# Designing an antibody Fv against an Actinoplanes helix-turn-helix transcriptional regulator

Target sequence: MDMGSPQSGSEQLENLGPAEFVGTAEIQKIVKVSRQRVYQLTRRNSFPEPAAVLSSGKVWVTAEVIAWIQVHRPADLP

Starting Fv, with heavy and light chains each numbered sequentially: VH: DVQLQESGPGLVKPSQSLSLTCSVTGYSGASNEPLSWIRQFPGNKLEWMGYIVGYGITGFNPSLKSRFSITRDTSKNQFFLKLNSVTTEDTATYYCTRLDKEDGVREFWGQGTSVTVSS VL: DIQLTQTTSSLSASLGDRVTISCRASQDVDEDLNWYQQKPDGTVKLLIYYASKLISGVPSRFTASGSGRDYSLAISNLEQEDIATYFCQQYYSKPFTFGGGTKLEIK

Backbone model:
Amino acid sequence: MDMGSPQSGSEQLENLGPAEFVGTAEIQKIVKVSRQRVYQLTRRNSFPEPAAVLSSGKVWVTAEVIAWIQVHRPADLP
Amino acid sequence: DVQLQESGPGLVKPSQSLSLTCSVTGYSGASNEPLSWIRQFPGNKLEWMGYIVGYGITGFNPSLKSRFSITRDTSKNQFFLKLNSVTTEDTATYYCTRLDKEDGVREFWGQGTSVTVSS
Amino acid sequence: DIQLTQTTSSLSASLGDRVTISCRASQDVDEDLNWYQQKPDGTVKLLIYYASKLISGVPSRFTASGSGRDYSLAISNLEQEDIATYFCQQYYSKPFTFGGGTKLEIK
């Protein structure tokens, strides 16, 4: 088994439970706005605190982001 | 159609806890939609108290969060407010609300229930 | 806390008129702004969300606009049923505060 080898970013997210965490790109797909707009939204006082801050960017708990969208942008979710 | 109705005691003594129930009828849909409590003081000032959304995630007015909680019983389509250590300044009409998206964005309100905090 | 100011507390107008109700936030609320109607019997309805989007079922004579700190609700062709108090609410940051309301009366 290739336990120690680096994997692609999507496989690494799969090991962390990709449905459990989102970055800005995933948030952009949910709210369907520009990347600039996502940065504005994620910097709001009301937006959830990140679960982690990586050198590549912030990562949030998916459930917390979805709850925030339900309250602040109700038309953006199905 | 969705209907909400608040119920509970109309009179509560200072330092006690206020408990209210919101009953939701007309739709047995998903438990994911935001449910909120809002109150209106004498003199008509409105105050948002808090919400509960899917998976039990809550948001509260910071001025109330240590005294205030929301819970739900999805099997009965009910959700609940508890406000501890009330004072006369908690005298208000209490409304529950539900945000719904099934046929466009809509927000349903109960008719409100009057609560007086008095000794 | 973000304060919302509705400087006109009471407004009187005639049937068929157009009126505009203003709401000014103490800071930029990025169009996270609702408009509510409360009838004299206490019944509350959401009319507008996201500053300008009309809630399903609300008559098209209600319109709203604004950005930054300044928002307005306009009601055209006033009808008797429009007698109500109108509140703005921001949902940009907690707590989600309301304006003081503007009571509309029809002469």
């Amino acid at each position: 088994m290739d336990m120690g080898s680096p994997q692609s970013g999507s496989e690494q997210l799969e090991n962390l439970g990709p449905a459990e965490f989102v970055g800005t790109a995933e948030i952009q797909k949910i709210v369907k706005v520009s990347r600039q707009r996502v940065y504005q939204l994620t910097r709001r006082n009301s937006f959830p605190e990140p679960a982690a801050v990586l050198s590549s960017g912030k990562v949030w708990v998916t459930a917390e982001v979805i709850a925030w969208i339900q309250v602040h942008r109700p038309a953006d979710l199905p | 159609d969705v209907q909400l109705q608040e119920s509970g005691p109309g009179l509560v003594k200072p330092s006690q806890s206020l408990s209210l129930t919101c009953s939701v009828t007309g739709y047995s849909g998903a438990s994911n939609e935001p449910l909120s409590w809002i109150r209106q003081f004498p003199g008509n000032k409105l105050e948002w108290m808090g919400y509960i959304v899917g998976y039990g995630i809550t948001g509260f007015n910071p001025s109330l969060k240590s005294r205030f909680s929301i819970t739900r019983d999805t099997s009965k389509n009910q959700f609940f407010l508890k406000l501890n250590s009330v004072t006369t300044e908690d005298t208000a009409t209490y409304y529950c609300t539900r945000l719904d998206k099934e046929d466009g964005v809509r927000e349903f309100w109960g008719q409100g229930t009057s609560v007086t905090v008095s000794s | 806390d973000i304060q919302l100011t509705q400087t006109t507390s009471s407004l009187s107008a005639s049937l068929g008129d157009r009126v505009t109700i203003s709401c000014r936030a103490s800071q930029d609320v990025d169009e996270d702004l609702n408009w509510y109607q409360q009838k004299p019997d206490g019944t509350v309805k959401l009319l507008i969300y996201y500053a300008s989007k009309l809630i399903s079922g609300v008559p098209s004579r209600f319109t709203a606009s604004g950005s930054g700190r300044d928002y307005s609700l306009a009601i055209s062709n006033l009808e008797q049923e429009d007698i109500a108090t109108y509140f703005c609410q921001q949902y940009y940051s907690k707590p989600f505060t309301f304006g003081g309301g503007t009571k509309l009366e029809i002469k």

All structures and binding changes here are computed predictions, and none has been confirmed by measurement.

## Light CDR3 and the surrounding loops

Light Ser93, in CDR3, only grazes target Ser46. What happens to affinity when glycine takes its place?

Prediction: Affinity holds steady. The pose shifts, but glycine grazes the same residue, so the serine side chain seems to add little. The starting design remains the running best.

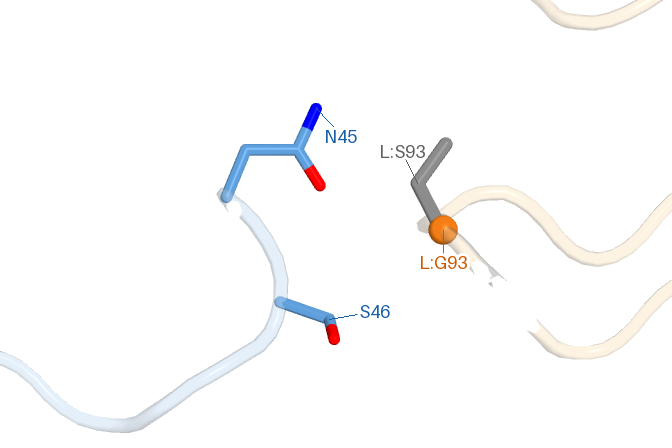
Glycine (orange) in place of light Ser93 (gray) near target Asn45 and Ser46 (blue), with the old binder laid onto the new pose. Throughout, dashed lines are the polar contacts of just the one model drawn; the discussion ignores those that don't recur across predictions.

Heavy Asn32 makes a backbone hydrogen bond with target Gln70, light Asp32 forms a salt bridge with target Arg44, and light Phe96 rests on target Val71 and His72. Is a variant with serine, tyrosine and serine in their respective places worse at binding than the running best?

Prediction: Yes, it is far worse. No reliable pose emerges. Losing a charge pair and a large hydrophobic side chain could both hurt, but their effects cannot be separated.

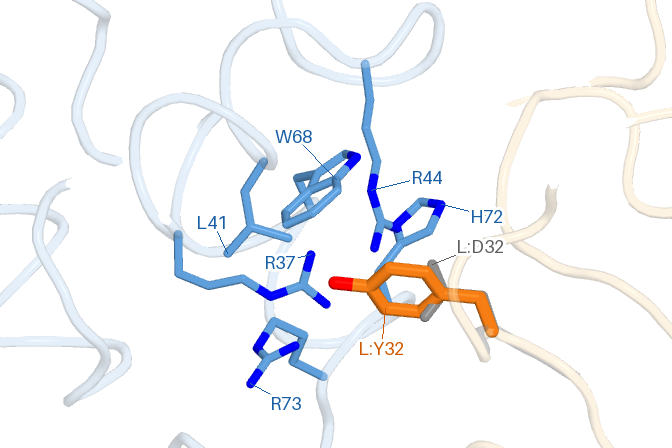
Tyrosine in place of light Asp32, laid onto the earlier pose near target Arg37, Arg44, His72 and Arg73.

Heavy Asp100, in CDR3, has no stable target contact. Combine glutamate there with glycine in place of light Ser93, which skims target Ser46. Which binds more strongly, this variant or the running best?

Prediction: Neither; they look equivalent. Glu100 finds no partner and Gly93 still skims Ser46. The pose shifts and heavy Tyr55 gains a hydrogen bond to the backbone of target Leu13, to no evident benefit.

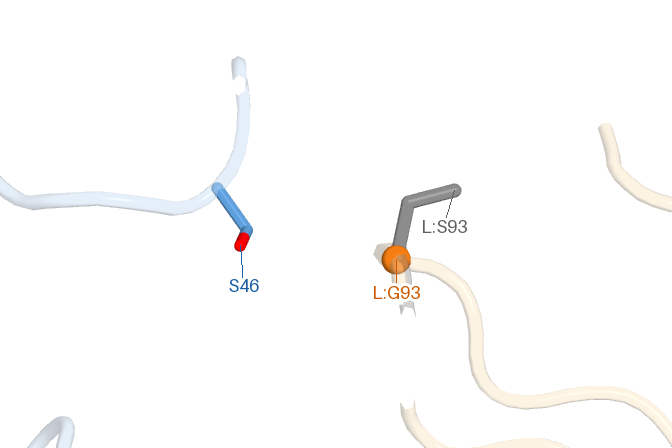
Glycine in place of light Ser93 beside target Ser46, with the old binder laid onto the new pose.

Light Tyr91 lies against target His72 and also makes a backbone hydrogen bond with it. Is serine in its place harmful or helpful?

Prediction: Harmful, apparently. The pose becomes uncertain, so the new contacts cannot be read. Serine is probably too small to replace the ring's packing against the histidine.

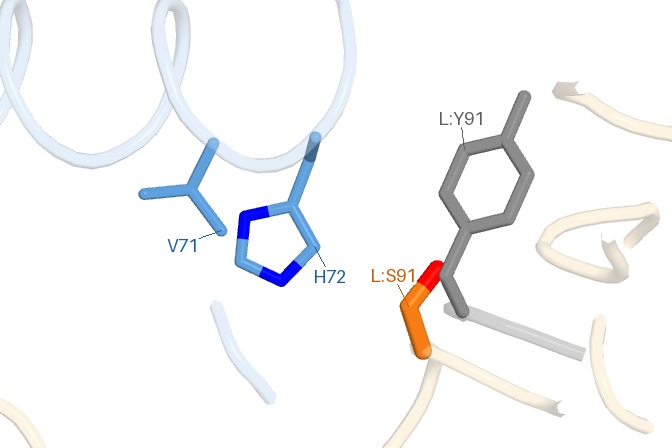
Serine in place of light Tyr91, with target Val71 and His72.

Light Lys53, in CDR2, and Lys94, in CDR3, have no lasting contacts, while Ser93 brushes target Ser46. What happens to affinity with arginine in place of Lys53, glycine in place of Ser93 and asparagine in place of Lys94?

Prediction: Affinity rises sharply, and this variant becomes the running best. The new residues touch the target only lightly: Arg53 at Ala75, Gly93 at Ser46 and His72, and Asn94 at Ser46. Elsewhere, light Asp30 and Asp32 both gain salt bridges with target Arg73, and Asp32 packs against it, while heavy Val105 leaves target Ala75.

Engaging another arginine plausibly explains the gain. Gly93 alone made no difference, so at least one lysine replacement seems necessary, though neither can be singled out.

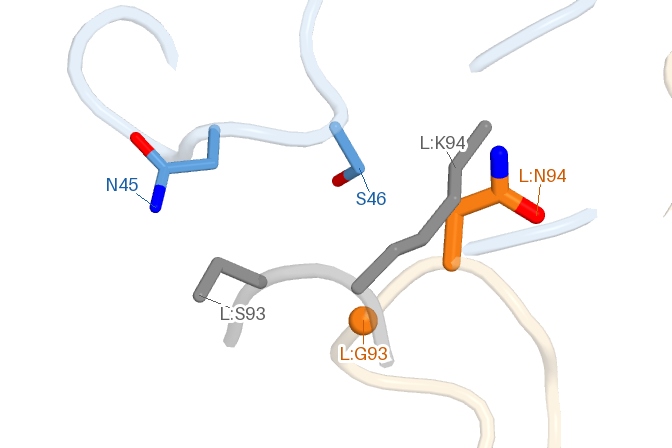
Glycine in place of light Ser93 and asparagine in place of light Lys94, near target Asn45 and Ser46.

Light Phe96 covers target Val71 and His72. Is the variant with methionine in its place a poorer binder than the running best?

Prediction: No, it is better, and it becomes the running best. Met96 covers the same pair. Heavy Lys101 gains packing on target Pro74 and light Asn94 gains a backbone hydrogen bond with target Asn45, while light Tyr92 loses one with target His72. A flexible hydrophobic chain may fit this spot more comfortably than a rigid ring.

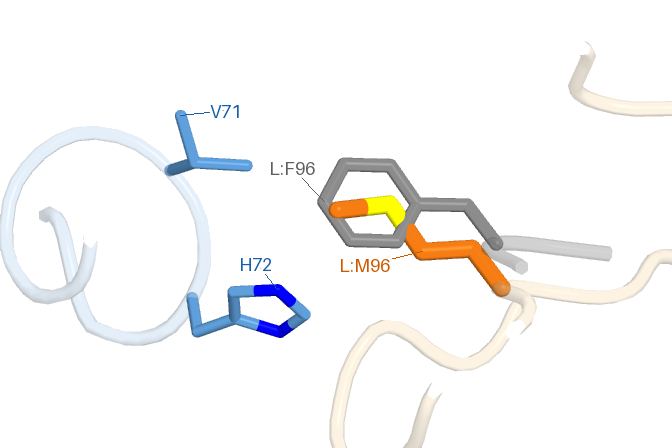
Methionine in place of light Phe96 against target Val71 and His72.

## The rim and centre of the interface

Heavy Glu33, in CDR1, just reaches target Gln70, and heavy Thr58, in CDR2, has no regular contact. Rank aspartate in place of Glu33 plus arginine in place of Thr58 against the running best: which binds more strongly?

Prediction: The variant appears stronger, so both mutations are carried forward. Asp33 still only grazes Gln70, Arg58 finds no partner, and heavy Tyr55 loses its packing on target Ala63. The contacts do not explain the gain.

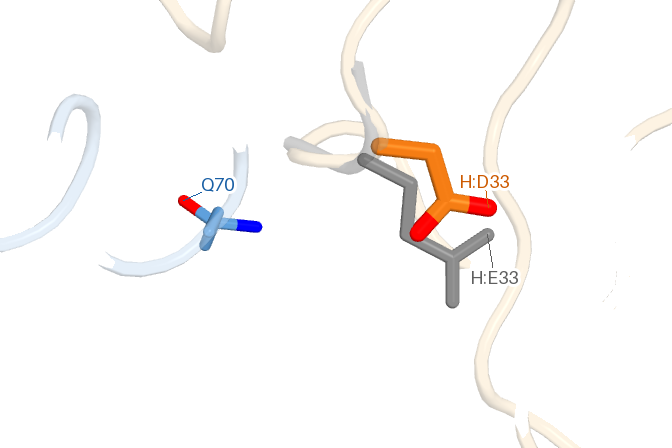
Aspartate in place of heavy Glu33 near target Gln70.

Heavy Asp103 has no stable contact. Light Gly93 skims target Asn45, Ser46 and His72, while light Asn94 makes a backbone hydrogen bond with Asn45 and rests on Ser46. Is it harmful or helpful to put alanine in place of both Asp103 and Gly93, and lysine in place of Asn94?

Prediction: Very harmful, apparently. No dependable pose is found. The light loop may need glycine's flexibility or a small, neutral residue at 94, although the heavy mutation could also contribute.

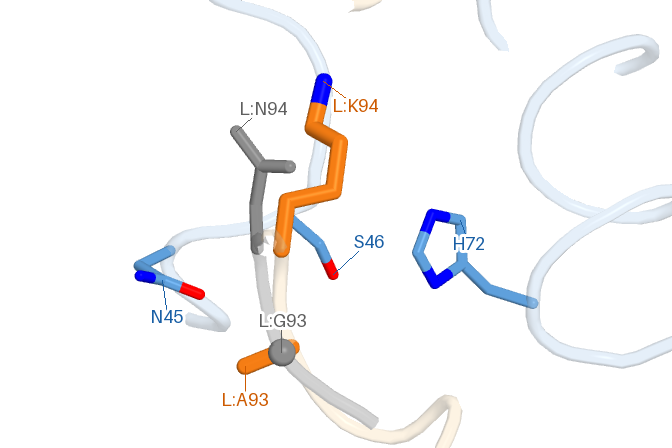
Alanine in place of light Gly93 and lysine in place of light Asn94, laid onto the earlier pose near target Asn45, Ser46 and His72.

Neither heavy Ala30, in CDR1, nor heavy Glu102, in CDR3, stays in touch with the target. How does affinity respond to serine in place of both?

Prediction: Affinity stays about level. Neither serine engages the target, which probably explains the indifference, and the running best is unchanged.

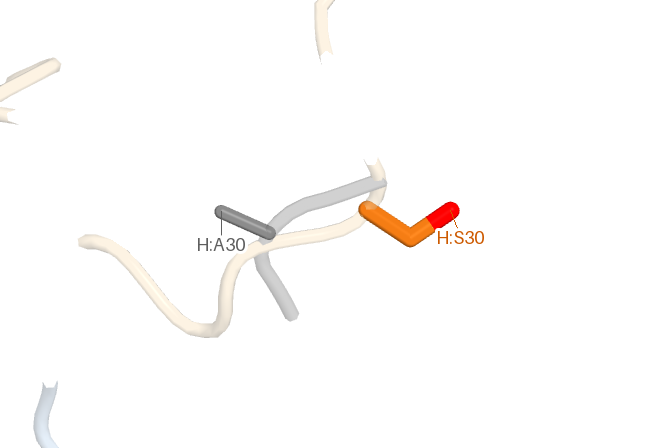
Serine in place of heavy Ala30, with the old binder laid onto the new pose and no target residue close enough to draw.

Heavy Ile57 lies on the target helix at Ala63, Glu64 and Ala67. Light Asp30 forms salt bridges with target Arg37, Arg44 and Arg73, and light Tyr91 holds target His72. Is a variant with leucine in place of Ile57, tyrosine in place of Asp30 and lysine in place of Tyr91 worse than the running best?

Prediction: Yes, by a wide margin. Leu57 keeps the helix contacts, but Tyr30 loses the salt bridges. Lys91 keeps the backbone bond with His72 and adds a hydrogen bond to the backbone of target Val71, yet no longer packs on the histidine. Extra packing by heavy Leu99 and Val105 does not compensate. The light mutations are the likelier causes, though neither is isolated.

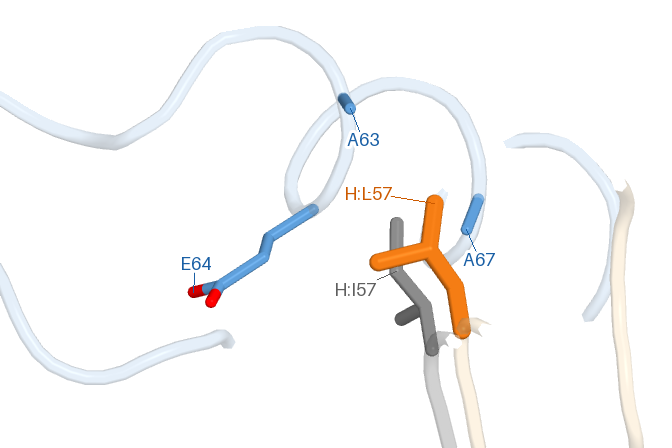
Leucine in place of heavy Ile57 against target Ala63, Glu64 and Ala67.

Light Ile55, in CDR2, makes no consistent target contact. Which binds more strongly, the variant with valine in its place or the running best?

Prediction: The two look equivalent, and isoleucine stays. Val55 also finds no partner. Heavy Leu99 and Val105 gain packing on target Pro74 while light Tyr49 loses it on target Ala75, perhaps an even trade.

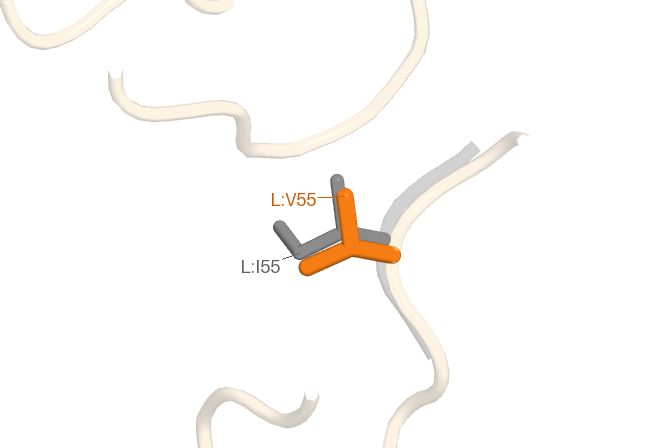
Valine in place of light Ile55, with no target residue near enough to show.

Heavy Pro34 sits on target Gln70 and Val71, and light Arg53 grazes target Ala75. Light Tyr92 leans on target Arg44 and makes a backbone hydrogen bond with target Ser46. Is it harmful or helpful to put valine in place of Pro34, leucine in place of Arg53 and serine in place of Tyr92?

Prediction: Harmful, it seems. Val34 keeps proline's contacts, Leu53 loses touch, and heavy Tyr55 gains contacts with target Ala63 and Ala67. Ser92 retains the backbone bond but trades packing on Arg44 for a hydrogen bond. That may be a poor exchange, although the other mutations could share the blame.

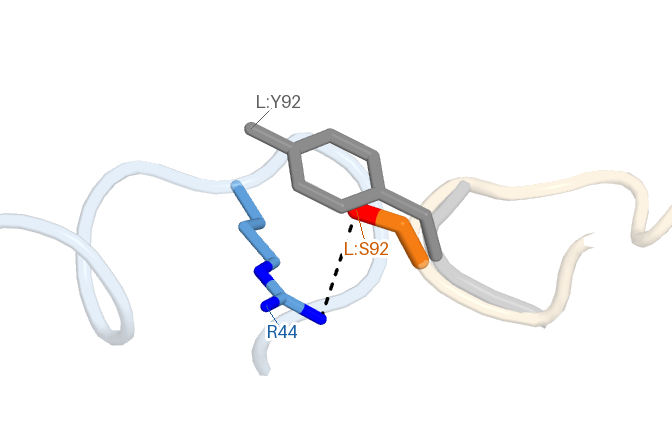
Serine in place of light Tyr92 beside target Arg44.

## The heavy loops and the light chain's face toward the target arginines

Heavy Glu102 has no regular partner on the target. What happens to affinity when serine in its place is the only mutation?

Prediction: Affinity holds steady. Serine makes no stable contact either, suggesting that the charge here is dispensable.

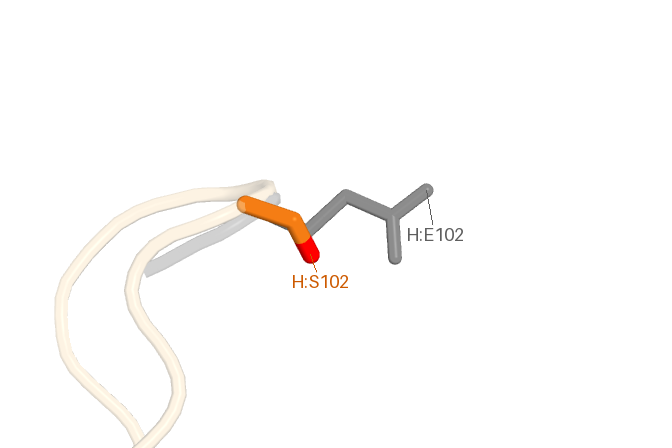
Serine in place of heavy Glu102, with no target residue within drawing range.

Heavy Ala30 also lacks a partner. Does serine in its place, alone, make a worse binder than the running best?

Prediction: No, it is equivalent. Ser30 stays clear of the target, and light Tyr49 slips off target Ala75 at no apparent cost. Neither serine is adopted.

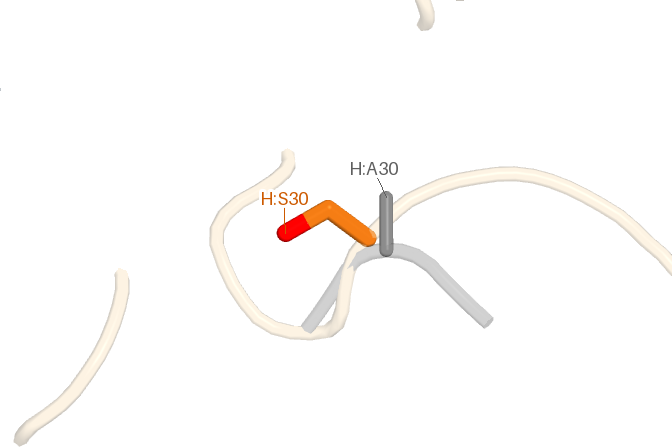
Serine in place of heavy Ala30, with no target residue close enough to appear.

Heavy Asp100 makes no lasting contact. Rank glutamate in its place, by itself, against the running best: which binds more strongly?

Prediction: Neither stands out, so aspartate stays. The longer side chain keeps the same charge and still finds no partner.

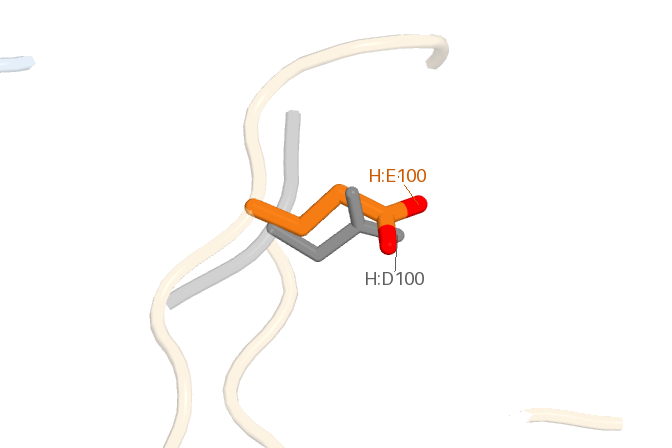
Glutamate in place of heavy Asp100, with the old binder laid onto the new pose and no target residue near enough to draw.

Heavy Asp33 brushes target Gln70. Light Asp32 forms salt bridges with target Arg44 and Arg73 and packs against the latter. Is serine in place of heavy Asp33, with glycine in place of light Asp32, harmful or helpful?

Prediction: Strongly harmful, apparently. Both positions lose contact and the pose shifts. Heavy Leu99 and light Tyr91 now pack on Arg73, but heavy Lys101 loses its hydrogen bonds to the backbone of target Pro74 and Leu77. Removing the light aspartate is the likelier cause, since its contacts were much more substantial.

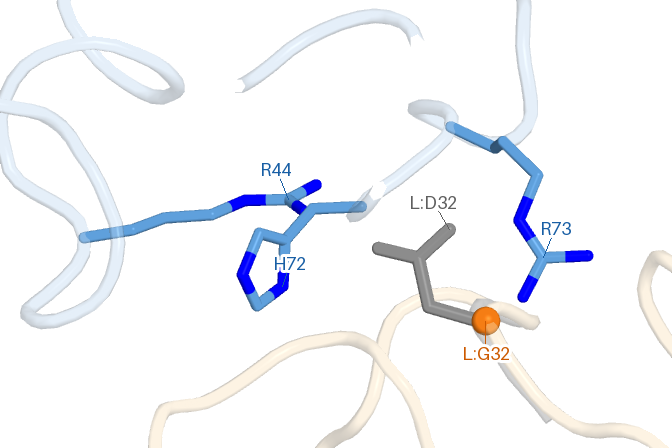
Glycine in place of light Asp32 near target Arg44, His72 and Arg73.

Heavy Gly56, in CDR2, and light Glu31, in CDR1, have no stable contacts. What happens to affinity with asparagine in place of Gly56 and lysine in place of Glu31?

Prediction: Affinity is essentially unchanged, and the running best stands. Neither new residue engages the target. Even a charge reversal between light Asp30 and Asp32 is tolerated, suggesting that direct pairing matters more than the loop's net charge.

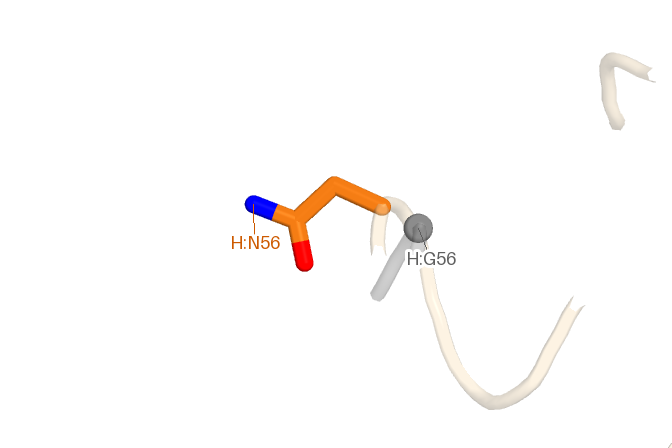
Asparagine in place of heavy Gly56, with no target residue close enough to show.

Light Tyr92 rests against target Arg44 and makes a backbone hydrogen bond with target Ser46. Is the variant with aspartate in its place worse at binding than the running best?

Prediction: Yes, it is much worse. Asp92 keeps both contacts and even adds a salt bridge with Arg44, so the contacts alone do not explain the loss. A broad ring may suit the arginine's flat surface better, as the Ser92 variant also suggests, and another acid may crowd light Asp30 and Asp32.

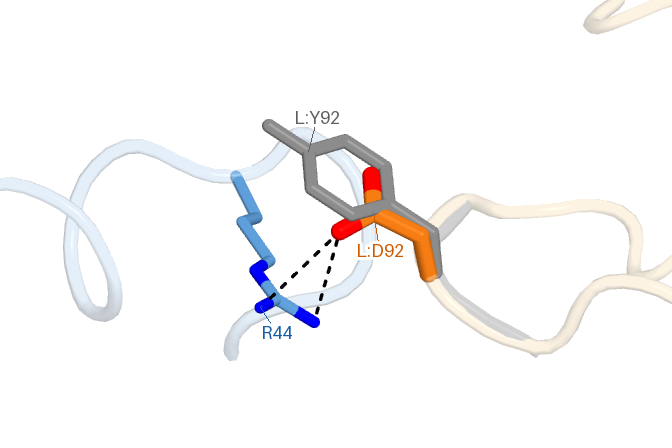
Aspartate in place of light Tyr92 beside target Arg44.

## What the target wants from a binder

The best design overall carries heavy Asp33 and Arg58 with light Arg53, Gly93, Asn94 and Met96. It is predicted to bind far more strongly than the start, with a confidently modelled interface.

Final sequence: VH: DVQLQESGPGLVKPSQSLSLTCSVTGYSGASNDPLSWIRQFPGNKLEWMGYIVGYGIRGFNPSLKSRFSITRDTSKNQFFLKLNSVTTEDTATYYCTRLDKEDGVREFWGQGTSVTVSS VL: DIQLTQTTSSLSASLGDRVTISCRASQDVDEDLNWYQQKPDGTVKLLIYYASRLISGVPSRFTASGSGRDYSLAISNLEQEDIATYFCQQYYGNPMTFGGGTKLEIK

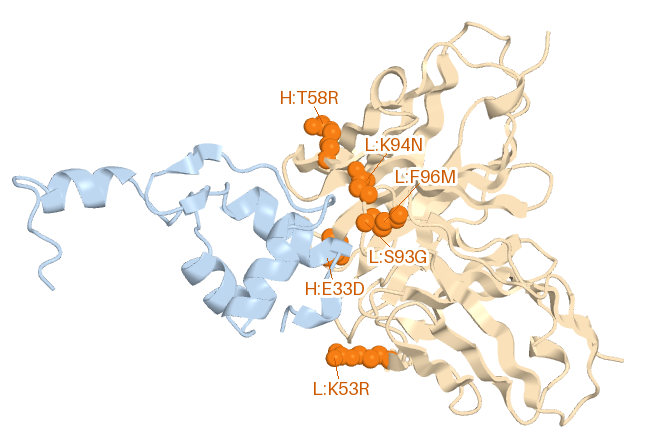
The final complex, with the target pale blue, the binder pale orange and side chains that differ from the start as orange spheres.

The predictions favor acidic side chains at light 30 and 32, facing target Arg37, Arg44 and Arg73. They favor tyrosine at light 91 against target His72 and at light 92 against Arg44, with flexible, hydrophobic methionine at light 96 over target Val71 and His72. Glycine and asparagine at light 93 and 94 appear to suit the target's Asn45–Ser46 loop, though their support comes from combined mutations.

In the final model, heavy Pro34, Tyr51, Val53 and Ile57 lay hydrophobic surface along the target helix from Ala63 to Val71, and the backbone of heavy Asn32 bonds with target Gln70. Heavy Lys101 bonds to the backbone of target Pro74 and Leu77, while light Tyr49 and Tyr50 cover target Ala75. The substitutions tried at heavy 30, 56, 100 and 102 and light 31 and 55 make little predicted difference.

The predictions argue against removing the paired light aspartates or replacing the tyrosines at light 91 and 92 with small or charged residues, even when the replacement offers a new hydrogen bond or salt bridge.